User: A single arginine stands out in a largely acidic site on a PepSY domain-containing protein from Bacillaceae. What suits a nanobody aimed there?

Target: MRKNFSILMITFMLLSVIGCEKNNDESIQGIAYASLTRTEQAALSDKHGVVKKVESIPNNATIFNKNYHKDKLYSVTFNGDNPEEKIVIYIDTKTNKKVGMIGGD

Starting nanobody: QLQLVESGGGLVQPGGSLRLSCEASGFTISTYHMGWYRQAPGKQRELVAFISRRGRTVYADSVKGRFTISRDNAKNTVYLQMNSLRPEDTAIYYCAAIYFSRLRAGYYWGKGTPVTVSS

Predicted complex (target, then binder):
Amino acid sequence: MRKNFSILMITFMLLSVIGCEKNNDESIQGIAYASLTRTEQAALSDKHGVVKKVESIPNNATIFNKNYHKDKLYSVTFNGDNPEEKIVIYIDTKTNKKVGMIGGD
Amino acid sequence: QLQLVESGGGLVQPGGSLRLSCEASGFTISTYHMGWYRQAPGKQRELVAFISRRGRTVYADSVKGRFTISRDNAKNTVYLQMNSLRPEDTAIYYCAAIYFSRLRAGYYWGKGTPVTVSS
């Protein structure tokens, strides 16, 4: 069984809601993961990134596109072995493109 | 004081092999990702091989299948086995200890060891 797959869900209602968000989140996570360099990918402790809806890219991030769609913006957080080894990717789901990042090479 | 010291470089004929070593002092490599980079005259320094703390490896396409990176945390040493060497592999080879922070990757660099592949 895949470790992060929906089979580990606890309730029928949660499975339905989590399934819908997880399918959308899995697409967003996939775009974000593919945007990492090969060494960044190799440095992660978990290939699975945590997806969250956000309203803006923080000021301390590298911004690749200032004209991103705020209503369609998500962050994807990938963890390394240490708490300091986080990489955050910002995805605009209207264009399906990386528009910002924190960390990485 | 943190140091990385490369050894094992030299002159070798095409098709030959070399084994580079990089010994760390002042820190333990177990807490770092490690890499080999190279710089040929007139070119930018480029990644050759990378090995994560967990042992996952990445190779430049030009060396894949010919070079093997490995780490021995007990000896505080990282290695690059270079087989089927070509003149295009001629460069100064640098060892690096790599950590990713939430802002940017950080690097500790060795002094480099020259490798010349020539008939």

Expert: All structures and binding effects here are inferred by computation, not observed. Each round mutates the reference, meaning the best nanobody so far, and is compared with it.

User: Does Arg54Gly with Phe100Tyr tend to improve or spoil binding?

Expert: It is predicted to do neither, so the reference stays. In CDR2, Gly54 trades a salt bridge to target Asp81 for a backbone hydrogen bond. In CDR3, Tyr100 packs more widely and hydrogen-bonds to target Thr39. A loss and a gain may be cancelling.

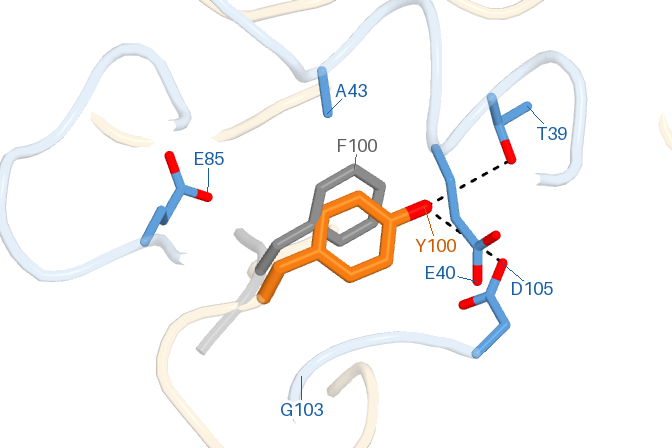
Phe100Tyr, old side chain gray and new orange, with target residues including Thr39, Ala43 and Glu85 in blue. Only one of the repeated predictions is pictured each time, with dashes for its possible hydrogen bonds; a bond that most other predictions lack is treated as absent in the text.

User: Does binding rise after Arg56Asn?

Expert: No, predicted binding stays flat. Arg56 hydrogen-bonds to the target backbone at Ala42 and Leu44. The shorter asparagine keeps the bond and packing at Ala42 alone, suggesting the second bond is dispensable.

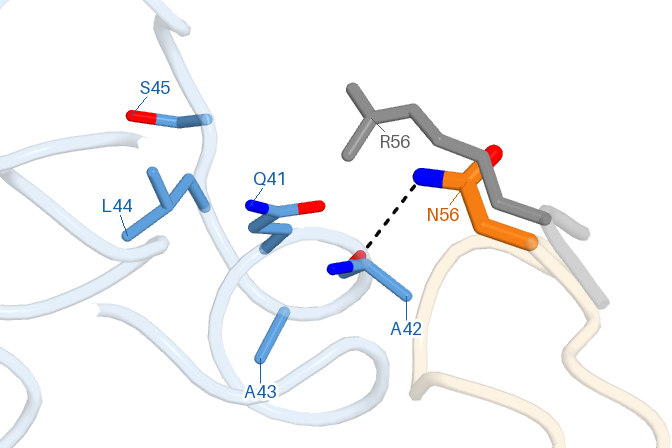
Arg56Asn beside target Ala42 and Leu44.

User: Does Phe100Trp retain less affinity than the reference?

Expert: No, it retains about the same predicted affinity. The larger ring spreads from target Ala43 onto Thr39, Glu40 and Asp105, but extra coverage alone apparently adds little.

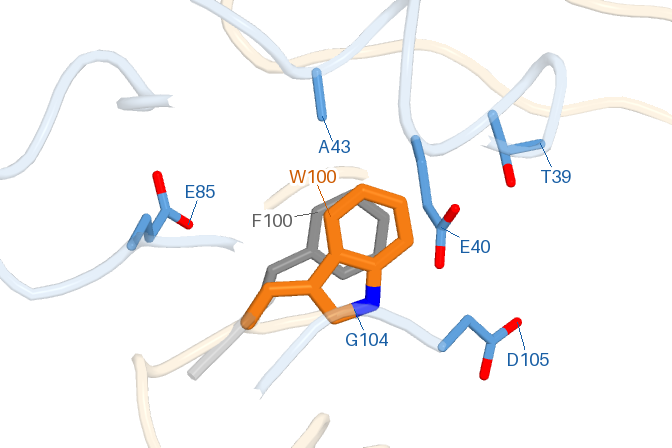
Phe100Trp among target Thr39, Glu40, Ala43 and Asp105.

User: Is Arg56Ile harmful or helpful to the complex?

Expert: Neither; it is modelled as roughly neutral. Isoleucine rests against target Ala42 but cannot make arginine's hydrogen bonds, so packing may be enough here. The starting design remains the reference.

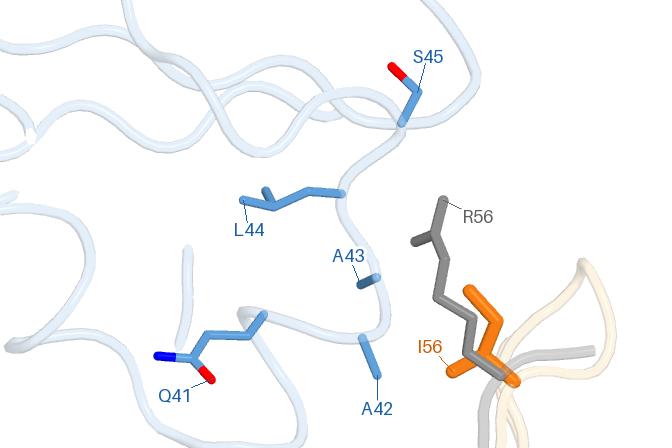
Arg56Ile near target Ala42, Ala43 and Leu44.

User: Characterise the effect of Ser52Val with Tyr59Arg.

Expert: Unfavourable: predicted binding suffers, and both are dropped. Val52 presses on target Ala42, which serine only grazes, and position 59 keeps its backbone bond to target Arg38. Binder Leu47 replaces Val58 against target Thr39, while binder Arg102 loses its backbone bond to target Gly103. Either mutation could cause these shifts.

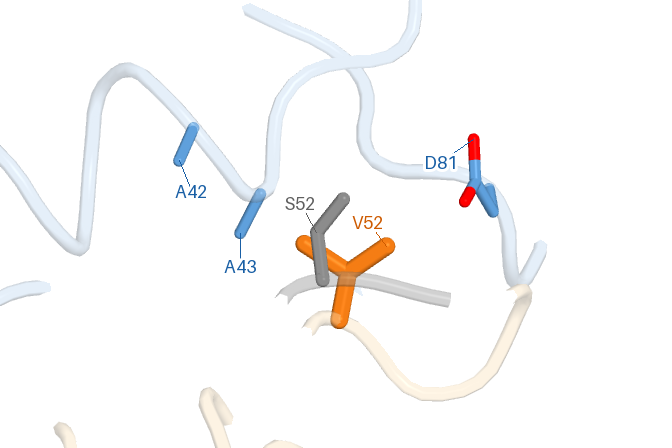
Ser52Val with target Ala42, Ala43 and Asp81.

User: Is the Phe50Gln variant a stronger or weaker binder than the reference?

Expert: Far weaker, by prediction, and it is discarded. Phe50 lies against Thr39 and Ala42 on a target helix, whereas the glutamine variant cannot be placed reliably. A flexible polar side chain probably covers those methyl groups poorly compared with a flat hydrophobic ring.

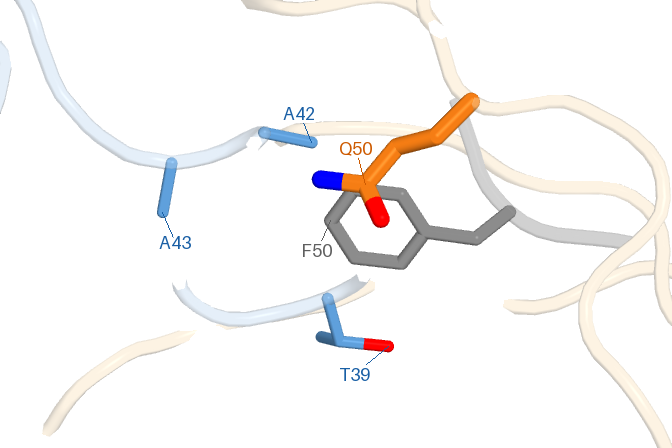
Phe50Gln facing target Thr39, Ala42 and Ala43.

User: Does Leu103Val tend to improve or spoil binding?

Expert: It seems to do neither in the predictions, so leucine stays. Both residues merely brush target Gly103, leaving little to lose by shortening the side chain. Binder Phe100 picks up contact with target Asp105, without evident benefit.

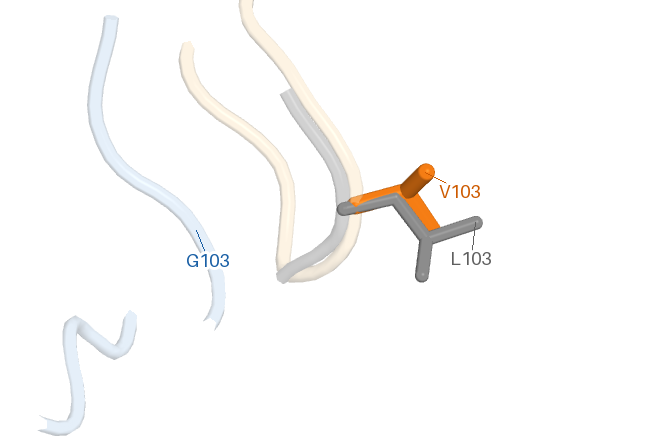
Leu103Val next to target Gly103.

User: Determine whether binding rises after His33Gly with Leu103Ala.

Expert: No, predicted binding falls sharply, and neither is kept. No trustworthy arrangement of the complex emerges. His33, in CDR1, touches target Ala43 and hydrogen-bonds to Glu85 through a side chain that glycine lacks. That seems the likelier cause, given how little binder Leu103 touches, but the mutations are not tested apart.

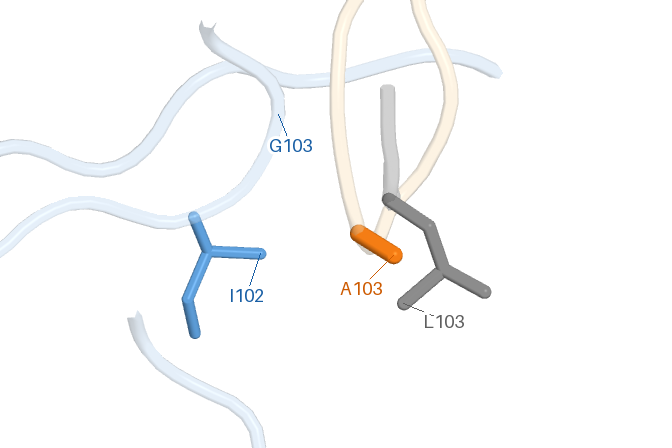
Leu103Ala beside target Ile102 and Gly103.

User: Does Tyr59Phe with Ser101Gly retain less affinity than the reference?

Expert: No, it holds more predicted affinity and becomes the reference. Phe59 preserves the backbone bond to target Arg38, and Gly101, like serine, only skims target Glu84 and Gly103. Binder Phe100 gains contact with target Asp105, but that also happens in neutral rounds. The contacts do not explain the gain, though glycine might let CDR3 bend more comfortably.

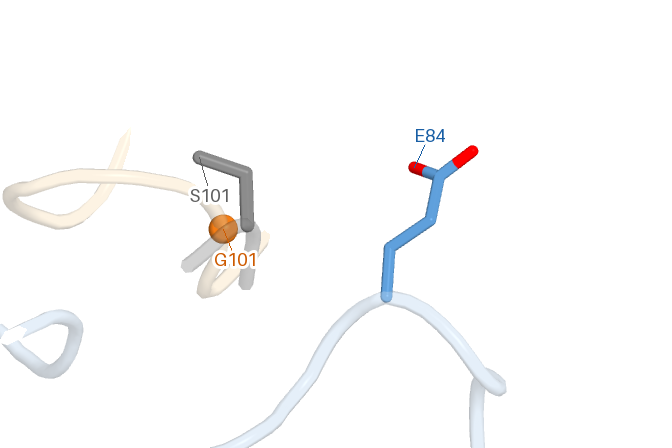
Ser101Gly near target Glu84.

User: Is Ser52Phe with Gly101His harmful or helpful?

Expert: Very harmful, as modelled, so the reference stands. The small original residues sit at the target's surface, Ser52 by its Ala42 and Ala43, Gly101 by its Glu84 and Gly103. With rings at both positions, the nanobody finds no dependable placement. Crowding at either is plausible.

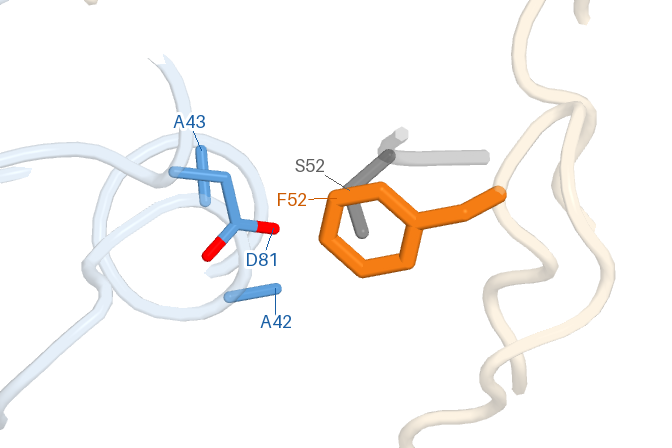
Ser52Phe with target Ala42, Ala43 and Asp81.

User: How would you characterise Arg54Lys?

Expert: Neutral: computed binding is essentially unaltered, and arginine stays. Lysine still touches target Asp81 but loses the salt bridge. Binder Arg56 forms one with that aspartate instead, possibly compensating.

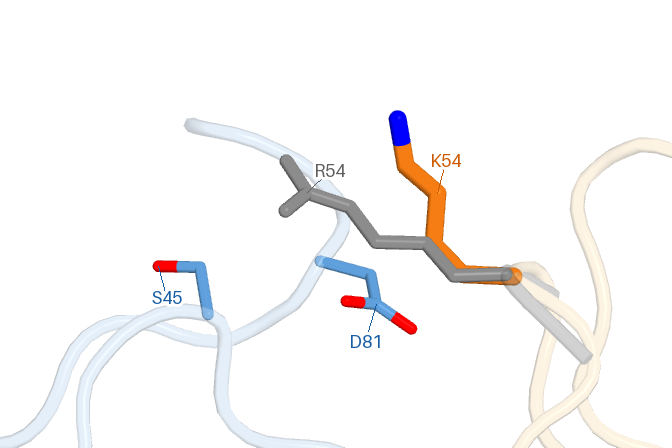
Arg54Lys beside target Ser45 and Asp81.

User: Is Phe100Tyr alone stronger or weaker than the current reference?

Expert: Stronger in the predictions, and it is carried forward. The ring keeps its contacts with target Glu40, Ala43 and Glu85 and exchanges Asp105 for Ile87, while the new hydroxyl hydrogen-bonds to target Thr39. Tyrosine seems to suit this partly polar surface by both packing and bonding. In the first round, Arg54Gly or the different background may mask that benefit.

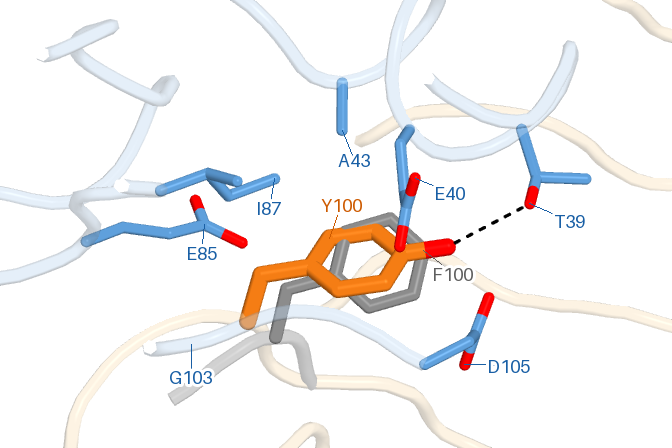
Phe100Tyr among target Thr39, Glu40, Ala43, Glu85 and Ile87.

User: Does Tyr100Phe with Arg104Ala tend to improve or spoil binding?

Expert: It is predicted to spoil it badly, and both are dropped. Phe100 lacks the hydroxyl that bonds to target Thr39, and Ala104 loses arginine's hydrogen bond to target Thr62. Binder His33 also loses packing against target Asp81 and Glu85. Undoing the previous round probably explains some of the fall, with the alanine adding to it.

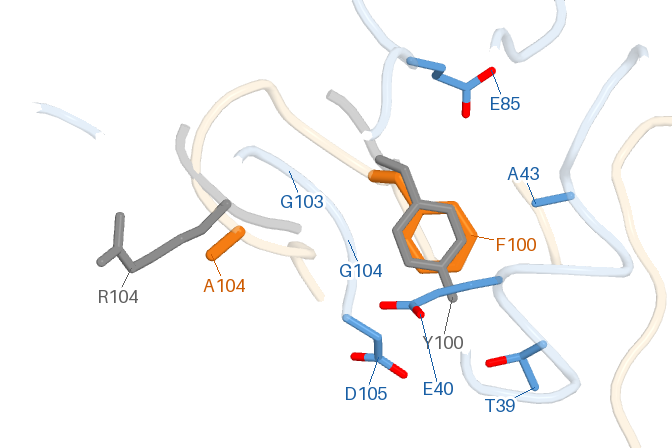
Tyr100Phe and Arg104Ala with target Thr39, Glu85, Gly103 and Gly104.

User: Does binding rise after Tyr99Arg with Arg102Gly?

Expert: Yes, predicted binding rises, making this the reference. Tyr99 leans on target Asn82, whereas Arg99 lies against target Glu85. Position 102 hardly meets target Ile102 and Gly103 before or after. Positive charge may suit the acidic loop, and glycine may ease the CDR3 turn, but neither can be credited separately.

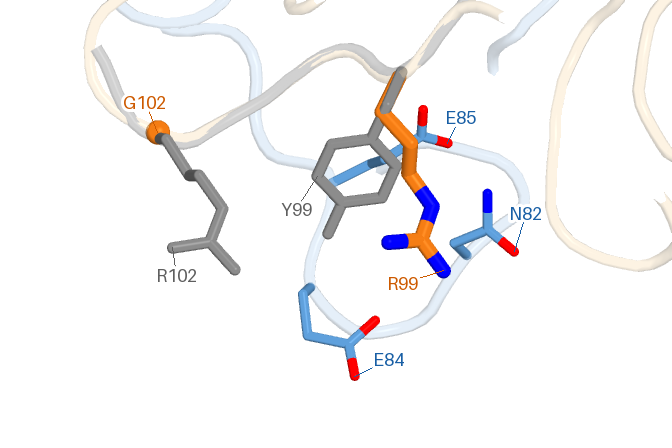
Tyr99Arg and Arg102Gly with target Asn82, Glu84 and Glu85.

User: Does Arg56Tyr with Tyr100Asn retain less affinity than the reference?

Expert: Yes, far less is predicted, so neither is adopted. Tyr56 still touches target Ala42 but gives up the bonds to the target backbone and the salt bridge to Asp81. Asn100 loses the ring's broad packing and its bonds to target Thr39 and Glu85. Earlier tolerance at position 56 points toward the missing ring, though Tyr56 may contribute.

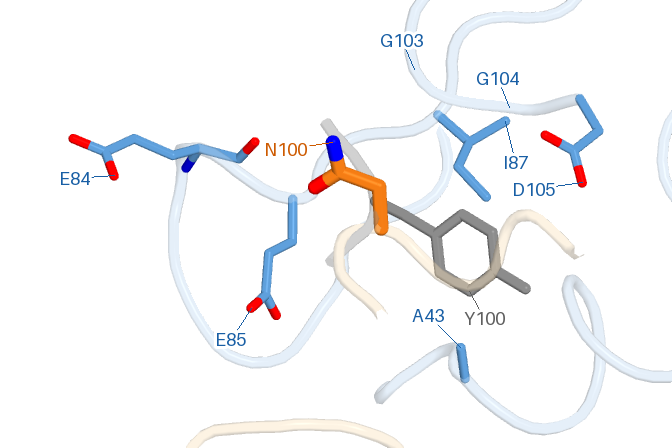
Tyr100Asn near target Ala43, Glu85, Ile87 and Gly103.

User: Is Tyr100Phe with Gly102Tyr harmful or helpful?

Expert: Strongly harmful, according to the predictions, and the reference holds. Tyr102 gains packing against target Lys86 and Ile102 and backbone bonds to Glu84 and Gly103. However, position 100 loses its bond to target Thr39, binder Gly101 and Leu103 lose theirs to target Gly103, and binder Arg104 releases target Thr62. The loop seems to rearrange at a net cost, which could stem from either mutation.

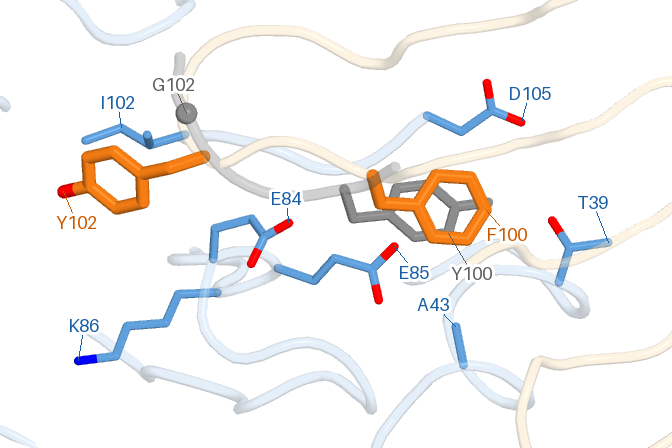
Tyr100Phe and Gly102Tyr among target Thr39, Glu84, Lys86 and Ile102.

User: Which design is best overall?

Expert: The one carrying Tyr59Phe, Tyr99Arg, Phe100Tyr, Ser101Gly and Arg102Gly. It is predicted to bind far better than the start, with a confidently modelled interface.

Final nanobody: QLQLVESGGGLVQPGGSLRLSCEASGFTISTYHMGWYRQAPGKQRELVAFISRRGRTVFADSVKGRFTISRDNAKNTVYLQMNSLRPEDTAIYYCAAIRYGGLRAGYYWGKGTPVTVSS

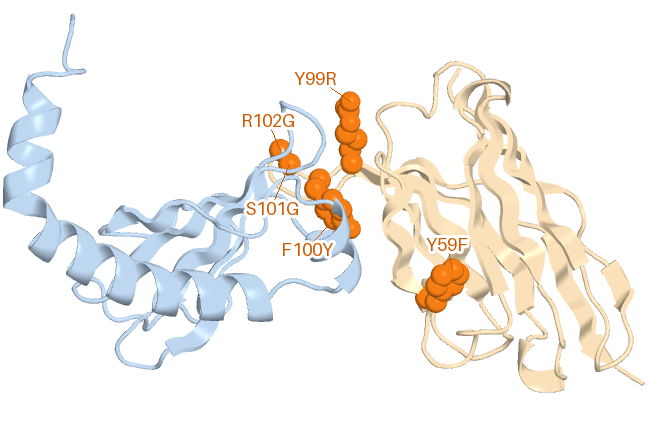
The final complex, target pale blue and binder pale orange, with side chains that differ from the start as orange spheres.

User: What does this target want from a binder?

Expert: The predictions favour aromatic rings against the target helix bearing Thr39, Ala42 and Ala43: phenylalanine at binder position 50, and tyrosine at 100, where the hydroxyl reaches that threonine. The target's acidic loop around Asp81 and Glu85 is met by hydrogen-bond donors and positive charges, namely binder His33 and arginines 53, 54, 56 and 99, although 54 and 56 tolerate some substitutions. CDR3 pairs its backbone with target Gly103 and Gly104, while binder Arg104 and Tyr107 bond to target Thr62 and Asp105. The favoured loop has glycines at 101 and 102, though each arrives with another mutation.

The predictions argue against glutamine at binder position 50. Less certainly, because the evidence comes from pairs, they also disfavour bulk at 52, 101 or 102, stripping His33 or Arg104, and losing the ring at 100.